The target is an RNA binding protein from Cystobacterineae.

Target sequence: MPLNGKQRRALRAKGHHLEPVVIVGQSGVTEGLLSAVEQALKDHELIKVKINEGPETRHEAADRLAEGTSSELAQLLGRTALLFKARKKDSAFDDITGHSTQSPREPKPAARRPAARKSGARKSAPRRKSPTR

Starting nanobody binder, numbered sequentially along the chain: QVQLVESGGGLVQAGGSLRLSCTASGRGAGIVTAAWFRQAPGKEREFLATVFMESGVTYYMDSVKGRFTISRDKGKNTVYLQMDSLKPEDTAVYYCTARVSRDDYRTYWGQGTQVTVSS

In silico complex, binder last:
């Protein structure tokens, strides 16, 4: 699913001090570059790529980087692209992607079966909007 | 507490070769991604190459592709830069960098090692 504005803002905050792991050179966004970016996303999930040179505009290069790696472009600031792709397992970003909310390891513990059913107010379940609890 | 220690720099004649090494030490210092940069006097720092420690995937800037080779030895927690066919314009301070955790956002830098290529 695409990132929402809150998620993008949180990723930008976490990525603010990152240094680029890979830099686009004169050949532009090549298959070799895409392979390296894909590996960096697998290893780090949130990375910067600097777009120093190449035949593409910075916007075209950033779009190709995200599309070619199936990642999200969280920010393009000047010539630096912030890319994000959560690992399916052991993601460090579950608190942003919503995977770190309470685990549904067990069914809702709330309702004890009443011994006899009777009409009465039911308390609503706690809200599940918080990204981390 | 992570330290990168570089070695292998020196003076070499044009056409010669040097091998730089960079070893990470300290708690949690297992290299995940490493790169080499260089900076010549009066110039901006230049990215050269990256290696991914587990996969062995490499990436090179066009300026050094074919002449420089980045490699790793996981068992020694060490990254290398083999520099062949050196030219006077390769004269610079060479820096190793690394990220040492998938969850640590910091990039660690070595102290730099001088490479001087004489004509």
């Amino acid at each position: 699913m695409p990132l929402n504005g809150k998620q993008r803002r949180a990723l930008r905050a976490k990525g603010h001090h990152l240094e680029p792991v890979v830099i686009v050179g004169q050949s532009g966004v090549t298959e070799g570059l895409l392979s390296a970016v894909e590996q960096a996303l697998k290893d780090h999930e949130l990375i910067k790529v600097k777009i120093n040179e190449g035949p593409e505009t910075r916007h075209e290069a950033a779009d190709r980087l995200a599309e070619g790696t199936s990642s999200e472009l969280a920010q393009l600031l000047g010539r630096t692209a912030l890319l994000f792709k959560a690992r399916k397992k052991d993601s460090a970003f579950d608190d942003i992607t919503g995977h770190s909310t309470q685990s549904p390891r067990e069914p809702k513990p709330a309702a004890r079966r009443p011994a006899a059913r009777k009409s009465g107010a039911r308390k609503s379940a706690p809200r599940r909007k918080s990204p981390t609890r | 507490q992570v330290q990168l220690v570089e070695s292998g720099g020196g003076l070499v004649q044009a056409g010669g070769s040097l091998r730089l090494s960079c070893t990470a030490s300290g708690r949690g210092a297992g290299i995940v991604t490493a790169a080499w940069f260089r900076q010549a006097p009066g110039k901006e720092r230049e990215f050269l190459a990256t290696v991914f420690m587990e996969s062995g995937v490499t990436y090179y800037m066009d300026s050094v592709k074919g002449r420089f080779t980045i490699s790793r030895d996981k068992g020694k927690n060490t990254v290398y830069l083999q520099m062949d066919s050196l030219k006077p314009e390769d004269t610079a301070v060479y820096y190793c960098t690394a990220r040492v955790s998938r969850d640590d956002y910091r990039t660690y830098w070595g102290q730099g090692t001088q490479v001087t290529v004489s004509s």

All structures and binding outcomes below come from computed models of the complex, not from measurements.

Q: In which direction does the binder edit G30S push predicted binding?

A: Nowhere; it stays about the same. Neither glycine nor serine makes steady contact with the target from this CDR1 position. The starting design remains the parent sequence, the best so far and the one that is edited next.

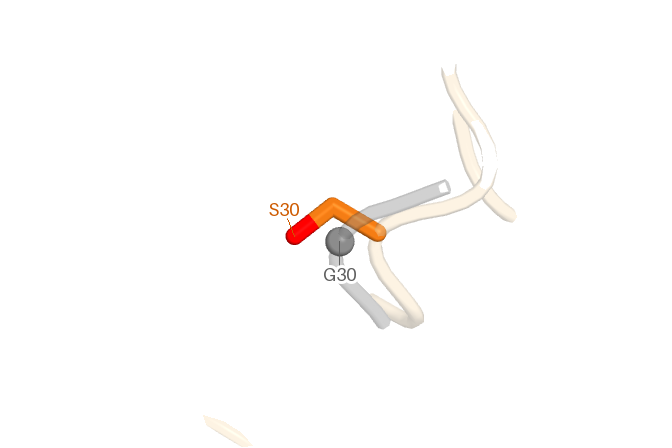
G30S, with no target residue close enough to draw; close-ups show the old side chain in gray, the new one in orange and target residues in blue. Throughout, dashed lines are the polar contacts of just the one model drawn; some don't hold up in repeat predictions, and the text doesn't count them.

Q: Should I expect V32H to boost binding?

A: No, expect a steep decline. In CDR1, V32 rests against D43 and H44 of a target helix, whereas the histidine variant cannot be placed reliably. A larger, more polar ring may fit poorly where the compact valine sits.

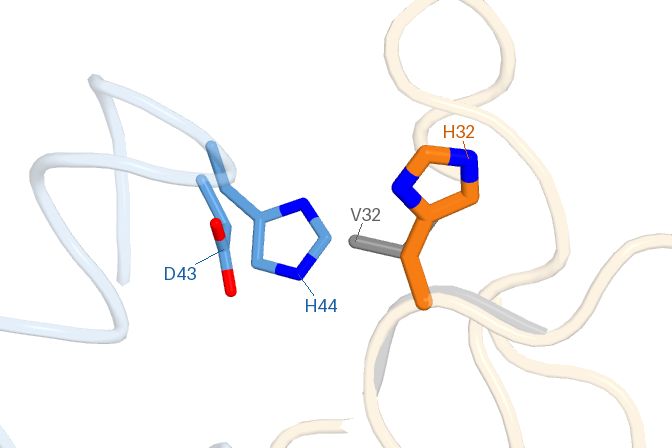
V32H laid onto the parent's pose, beside target D43 and H44.

Q: What is the expected outcome of F52V relative to the parent sequence?

A: Binding is likely much impaired. F52 in CDR2 covers target A36, Q39 and A40, and with valine no dependable binding mode emerges. A short, branched, nonpolar side chain may give up that coverage while offering nothing in exchange.

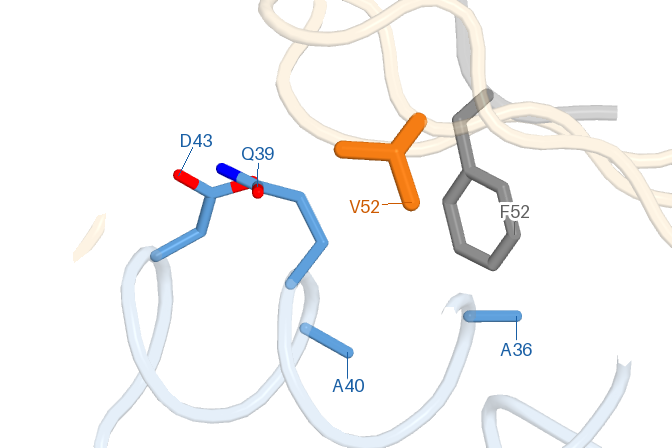
F52V with target A36, Q39, A40 and D43.

Q: Is the Y59L variant a poorer binder than the parent sequence?

A: Yes, it is predicted to be far poorer. Y59 in CDR2 nestles among target V22, G32, L33 and A36 and hydrogen-bonds to the backbone of target I23. The variant's placement is uncertain. Leucine is hydrophobic but has neither ring nor hydroxyl, which suggests that hydrophobicity alone is not enough here.

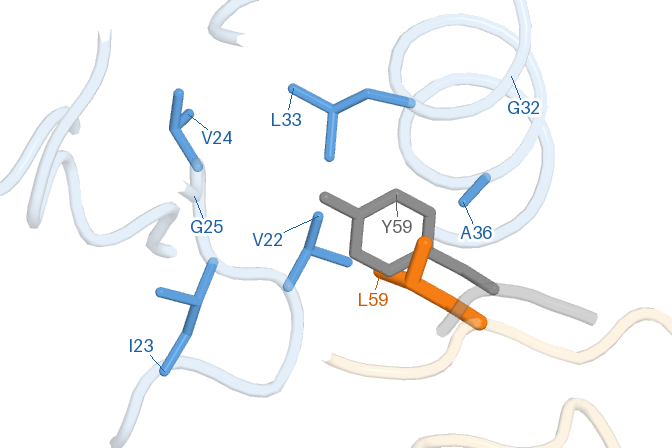
Y59L with target V22, I23, G32, L33 and A36.

Q: Is S55T/R102L bad news for binding?

A: Yes, predicted binding suffers badly. S55 in CDR2 touches and hydrogen-bonds to target Q39, while R102 in CDR3 lies against the like-charged target R87. Removing that repulsion sounds helpful, yet the variant finds no convincing position on the target. Either edit, or both, could be responsible.

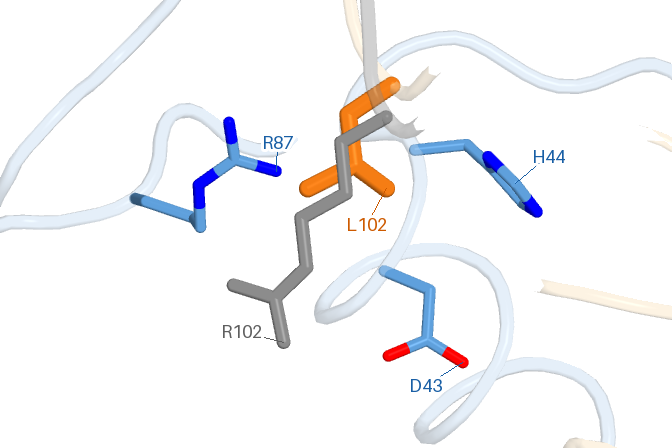
R102L laid onto the parent's pose, with target D43, H44 and R87.

Q: Might the Y59S/D103E variant bind more poorly?

A: Yes, much poorer binding is expected, and the modelled complex is unreliable. Serine is probably too small to fill the tyrosine's place among target V22, L33 and A36. D103 in CDR3 has no steady contact to lose, so Y59S is the likelier cause, though it is not tested alone.

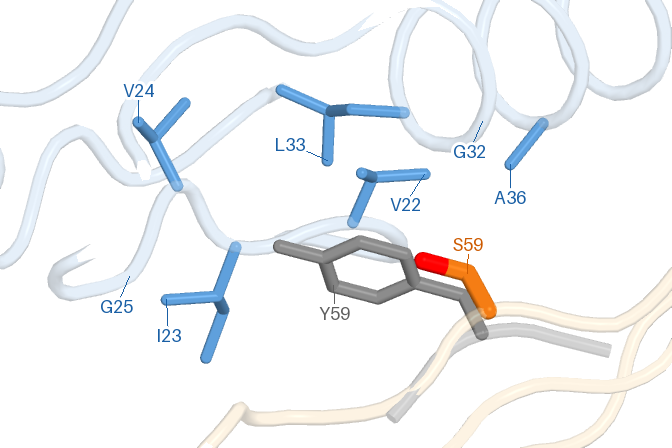
Y59S with target V22, I23, G32, L33 and A36.

Q: In which direction does T50I push binding?

A: Downward, by prediction. T50 in CDR2 hydrogen-bonds to the backbone of target V21, and the isoleucine variant has no well-defined pose. The missing hydroxyl or the added bulk may unsettle this parent's fit.

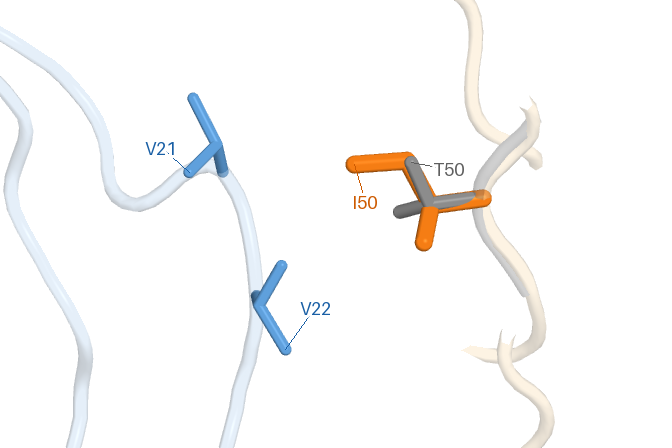
T50I laid onto the parent's pose, with target V21 and V22.

Q: Should I expect S101G to boost binding?

A: No, expect little change. Neither residue engages the target steadily from this CDR3 position. Neighbouring binder R102 gains a hydrogen bond to the backbone of target K42, but with no evident benefit, and the edit is not kept.

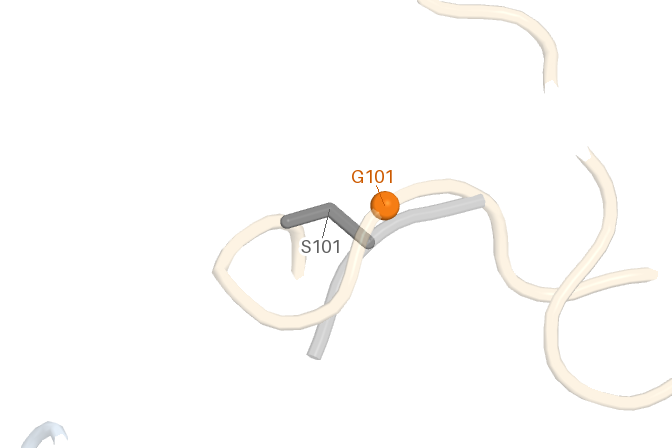
S101G, with no target residue near enough to be drawn.

Q: How is V57T expected to compare with the parent sequence?

A: Binding is likely impaired. V57 in CDR2 leans on target Q39, whereas threonine makes no lasting contact and the binder sits differently. The two residues are similar in size, so the cost may come from exchanging a methyl group for a hydroxyl.

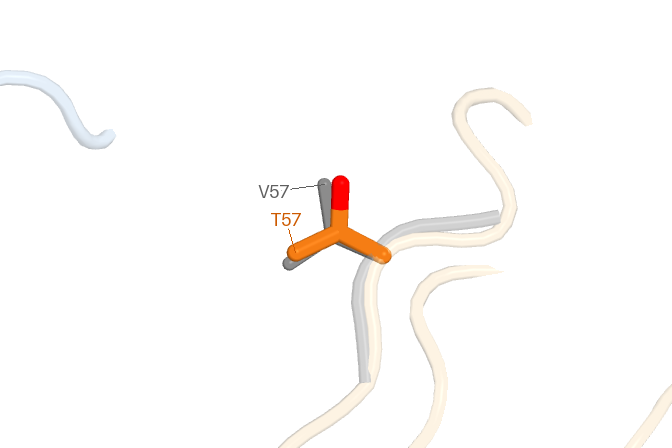
V57T, with the parent laid onto the new pose and no target residue close enough to draw.

Q: Is the Y59W/R102S variant a poorer binder than the parent sequence?

A: Yes, it is computed to be far poorer, with no trustworthy pose. Tryptophan is aromatic, but it may be too bulky for the tyrosine's site or unable to reproduce its bond to target I23. R102S also alters the contact with target R87, so the blame cannot be assigned to one edit.

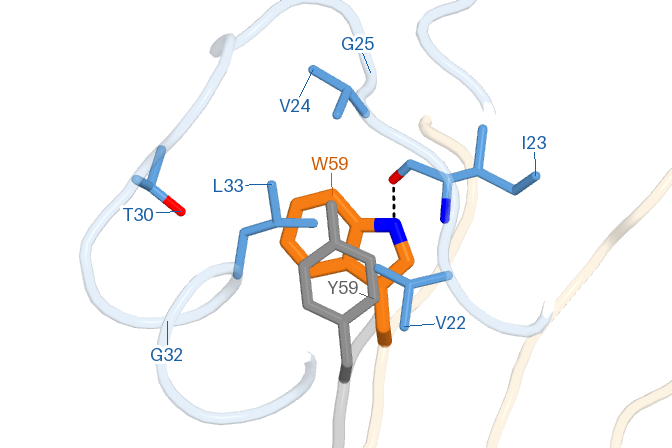
Y59W with target V22, I23, T30, G32 and L33.

Q: Is R99W bad news for binding?

A: No, good news: predicted binding rises sharply. R99 in CDR3 touches only target H44, while tryptophan keeps that contact and also reaches target E19, P20 and V21. Its broad, flat ring plausibly bridges the target's loop and helix better than a flexible, charged chain does. This variant becomes the parent sequence.

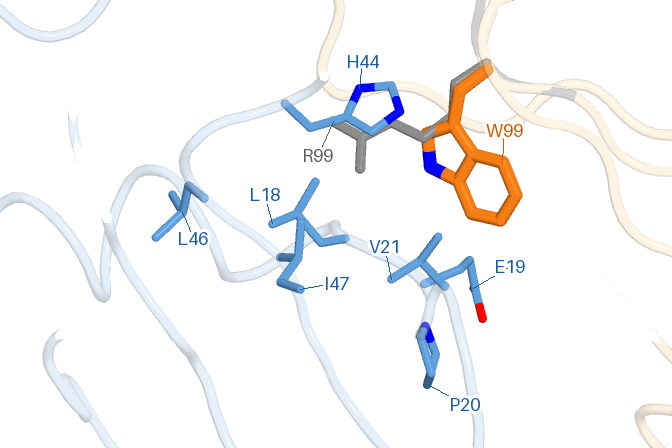
R99W with target E19, P20, V21 and H44.

Q: Might the E54S/T107R variant bind more poorly?

A: No, it is expected to bind better. In CDR2, E54 has no steady contact, whereas S54 hydrogen-bonds to target Q39. In CDR3, R107 keeps threonine's contact with target E19, adds a salt bridge to it and hydrogen-bonds to the backbone of target P20.

The pose shifts, costing binder T50 its bond to target V21 and binder M61 its contact with target I23. The new polar links appear to outweigh those losses, although each edit's share is unknown. Both join R99W in the parent sequence.

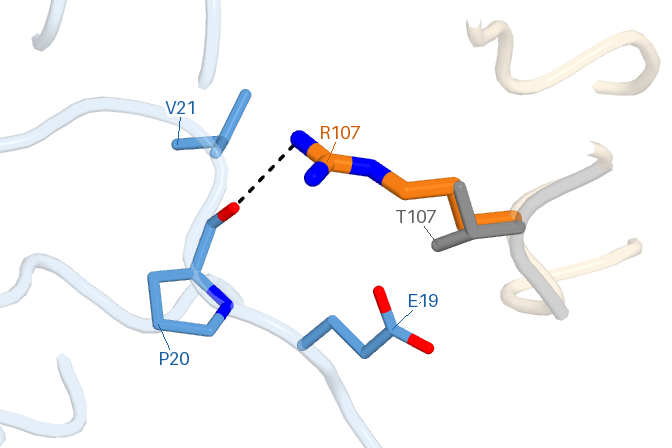
T107R with target E19, P20 and V21, the earlier binder laid onto the new pose.

Q: In which direction does F52S push binding?

A: Nowhere much; predicted binding holds about level. The ring's contacts with target A36 and A40 disappear, but serine still touches target Q39 and hydrogen-bonds to both Q39 and D43. Binder T33 gains contact with target H44, while binder S54 and Y59 lose their bonds to target Q39 and I23, respectively.

Serine's hydroxyl may compensate in a way valine cannot, though the parent has also changed since F52V. The parent sequence keeps F52.

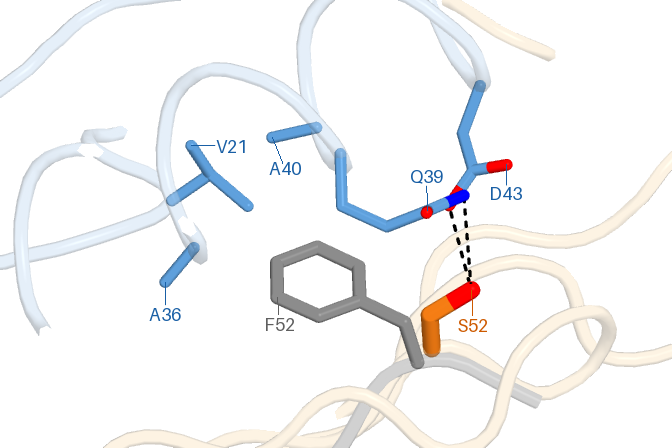
F52S with target A36, Q39, A40 and D43.

Q: Should I expect W99H to boost binding?

A: No, expect a large decline. In this parent, W99 spans target P20, V21 and H44, but histidine reaches only H44. New contacts from binder M61 to target I23 and binder R102 to target D43 do not make up the difference. Histidine and arginine both miss the target loop, which suggests that reaching it is tryptophan's advantage. W99 stays.

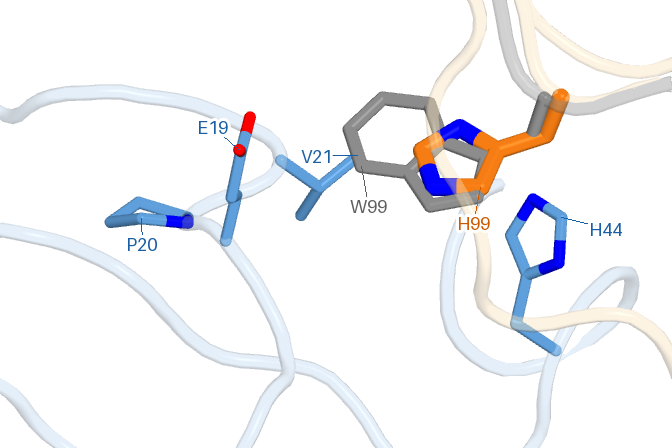
W99H with target E19, P20, V21 and H44.

Q: What is the expected outcome of D104L relative to the parent sequence?

A: Predicted binding improves. D104 in CDR3 has no steady partner, whereas leucine lies against target H44 and hydrogen-bonds to it through its own backbone. Binder M61 regains target I23 and binder W99 regains target E19, while binder V32 loses target H44. A nonpolar side chain probably covers the histidine better, and removing a negative charge near target D43 may also help. The edit is kept.

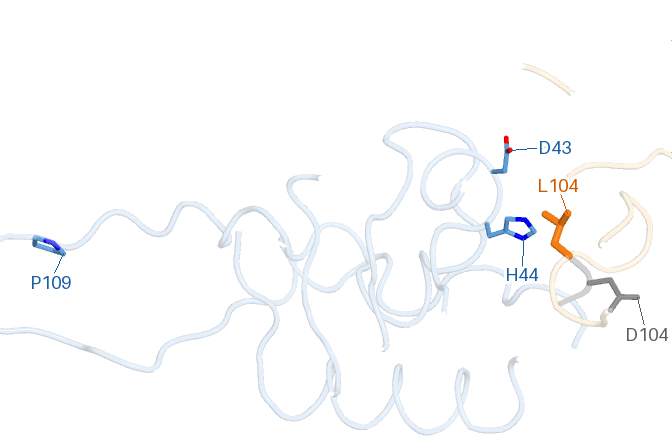
D104L with target D43, H44 and P109.

The best design overall is E54S/R99W/D104L/T107R, predicted to bind far better than the starting nanobody and to form a confidently modelled interface.

Final sequence: QVQLVESGGGLVQAGGSLRLSCTASGRGAGIVTAAWFRQAPGKEREFLATVFMSSGVTYYMDSVKGRFTISRDKGKNTVYLQMDSLKPEDTAVYYCTAWVSRDLYRRYWGQGTQVTVSS

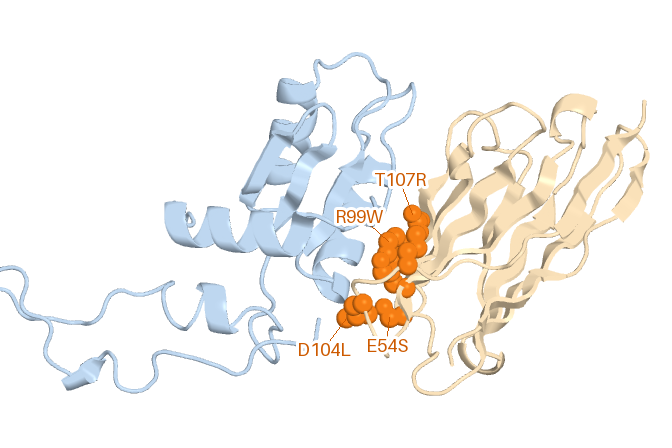
The whole final complex, with the target pale blue, the binder pale orange and side chains that differ from the start as orange spheres.

For this target, the predictions favor a binder that grips both the loop from L18 to S27 and the helical face from G32 to H44. In the binder's CDR3, that means a large aromatic at 99 to span the two and a nonpolar leucine at 104 against target H44. Arginine at 107, opposite target E19, and serine at 54, opposite target Q39, are favored as a pair.

The predictions also favor keeping binder Y59, with its ring and hydroxyl, along with compact valines at 32 and 57 and threonine at 50. Binder position 52 accepts phenylalanine or, in the one background tested, a hydrogen-bonding serine. Binder T33, F47, S55, M61, D62 and Y105 complete the modelled interface, though none is tested alone.

Edits to avoid are those predicted to shorten the reach of 99, replace Y59, put valine at 52, add bulk at 32 or 50, or make 57 polar. Small edits at binder positions 30 and 101, which lack steady contacts, bring no expected gain.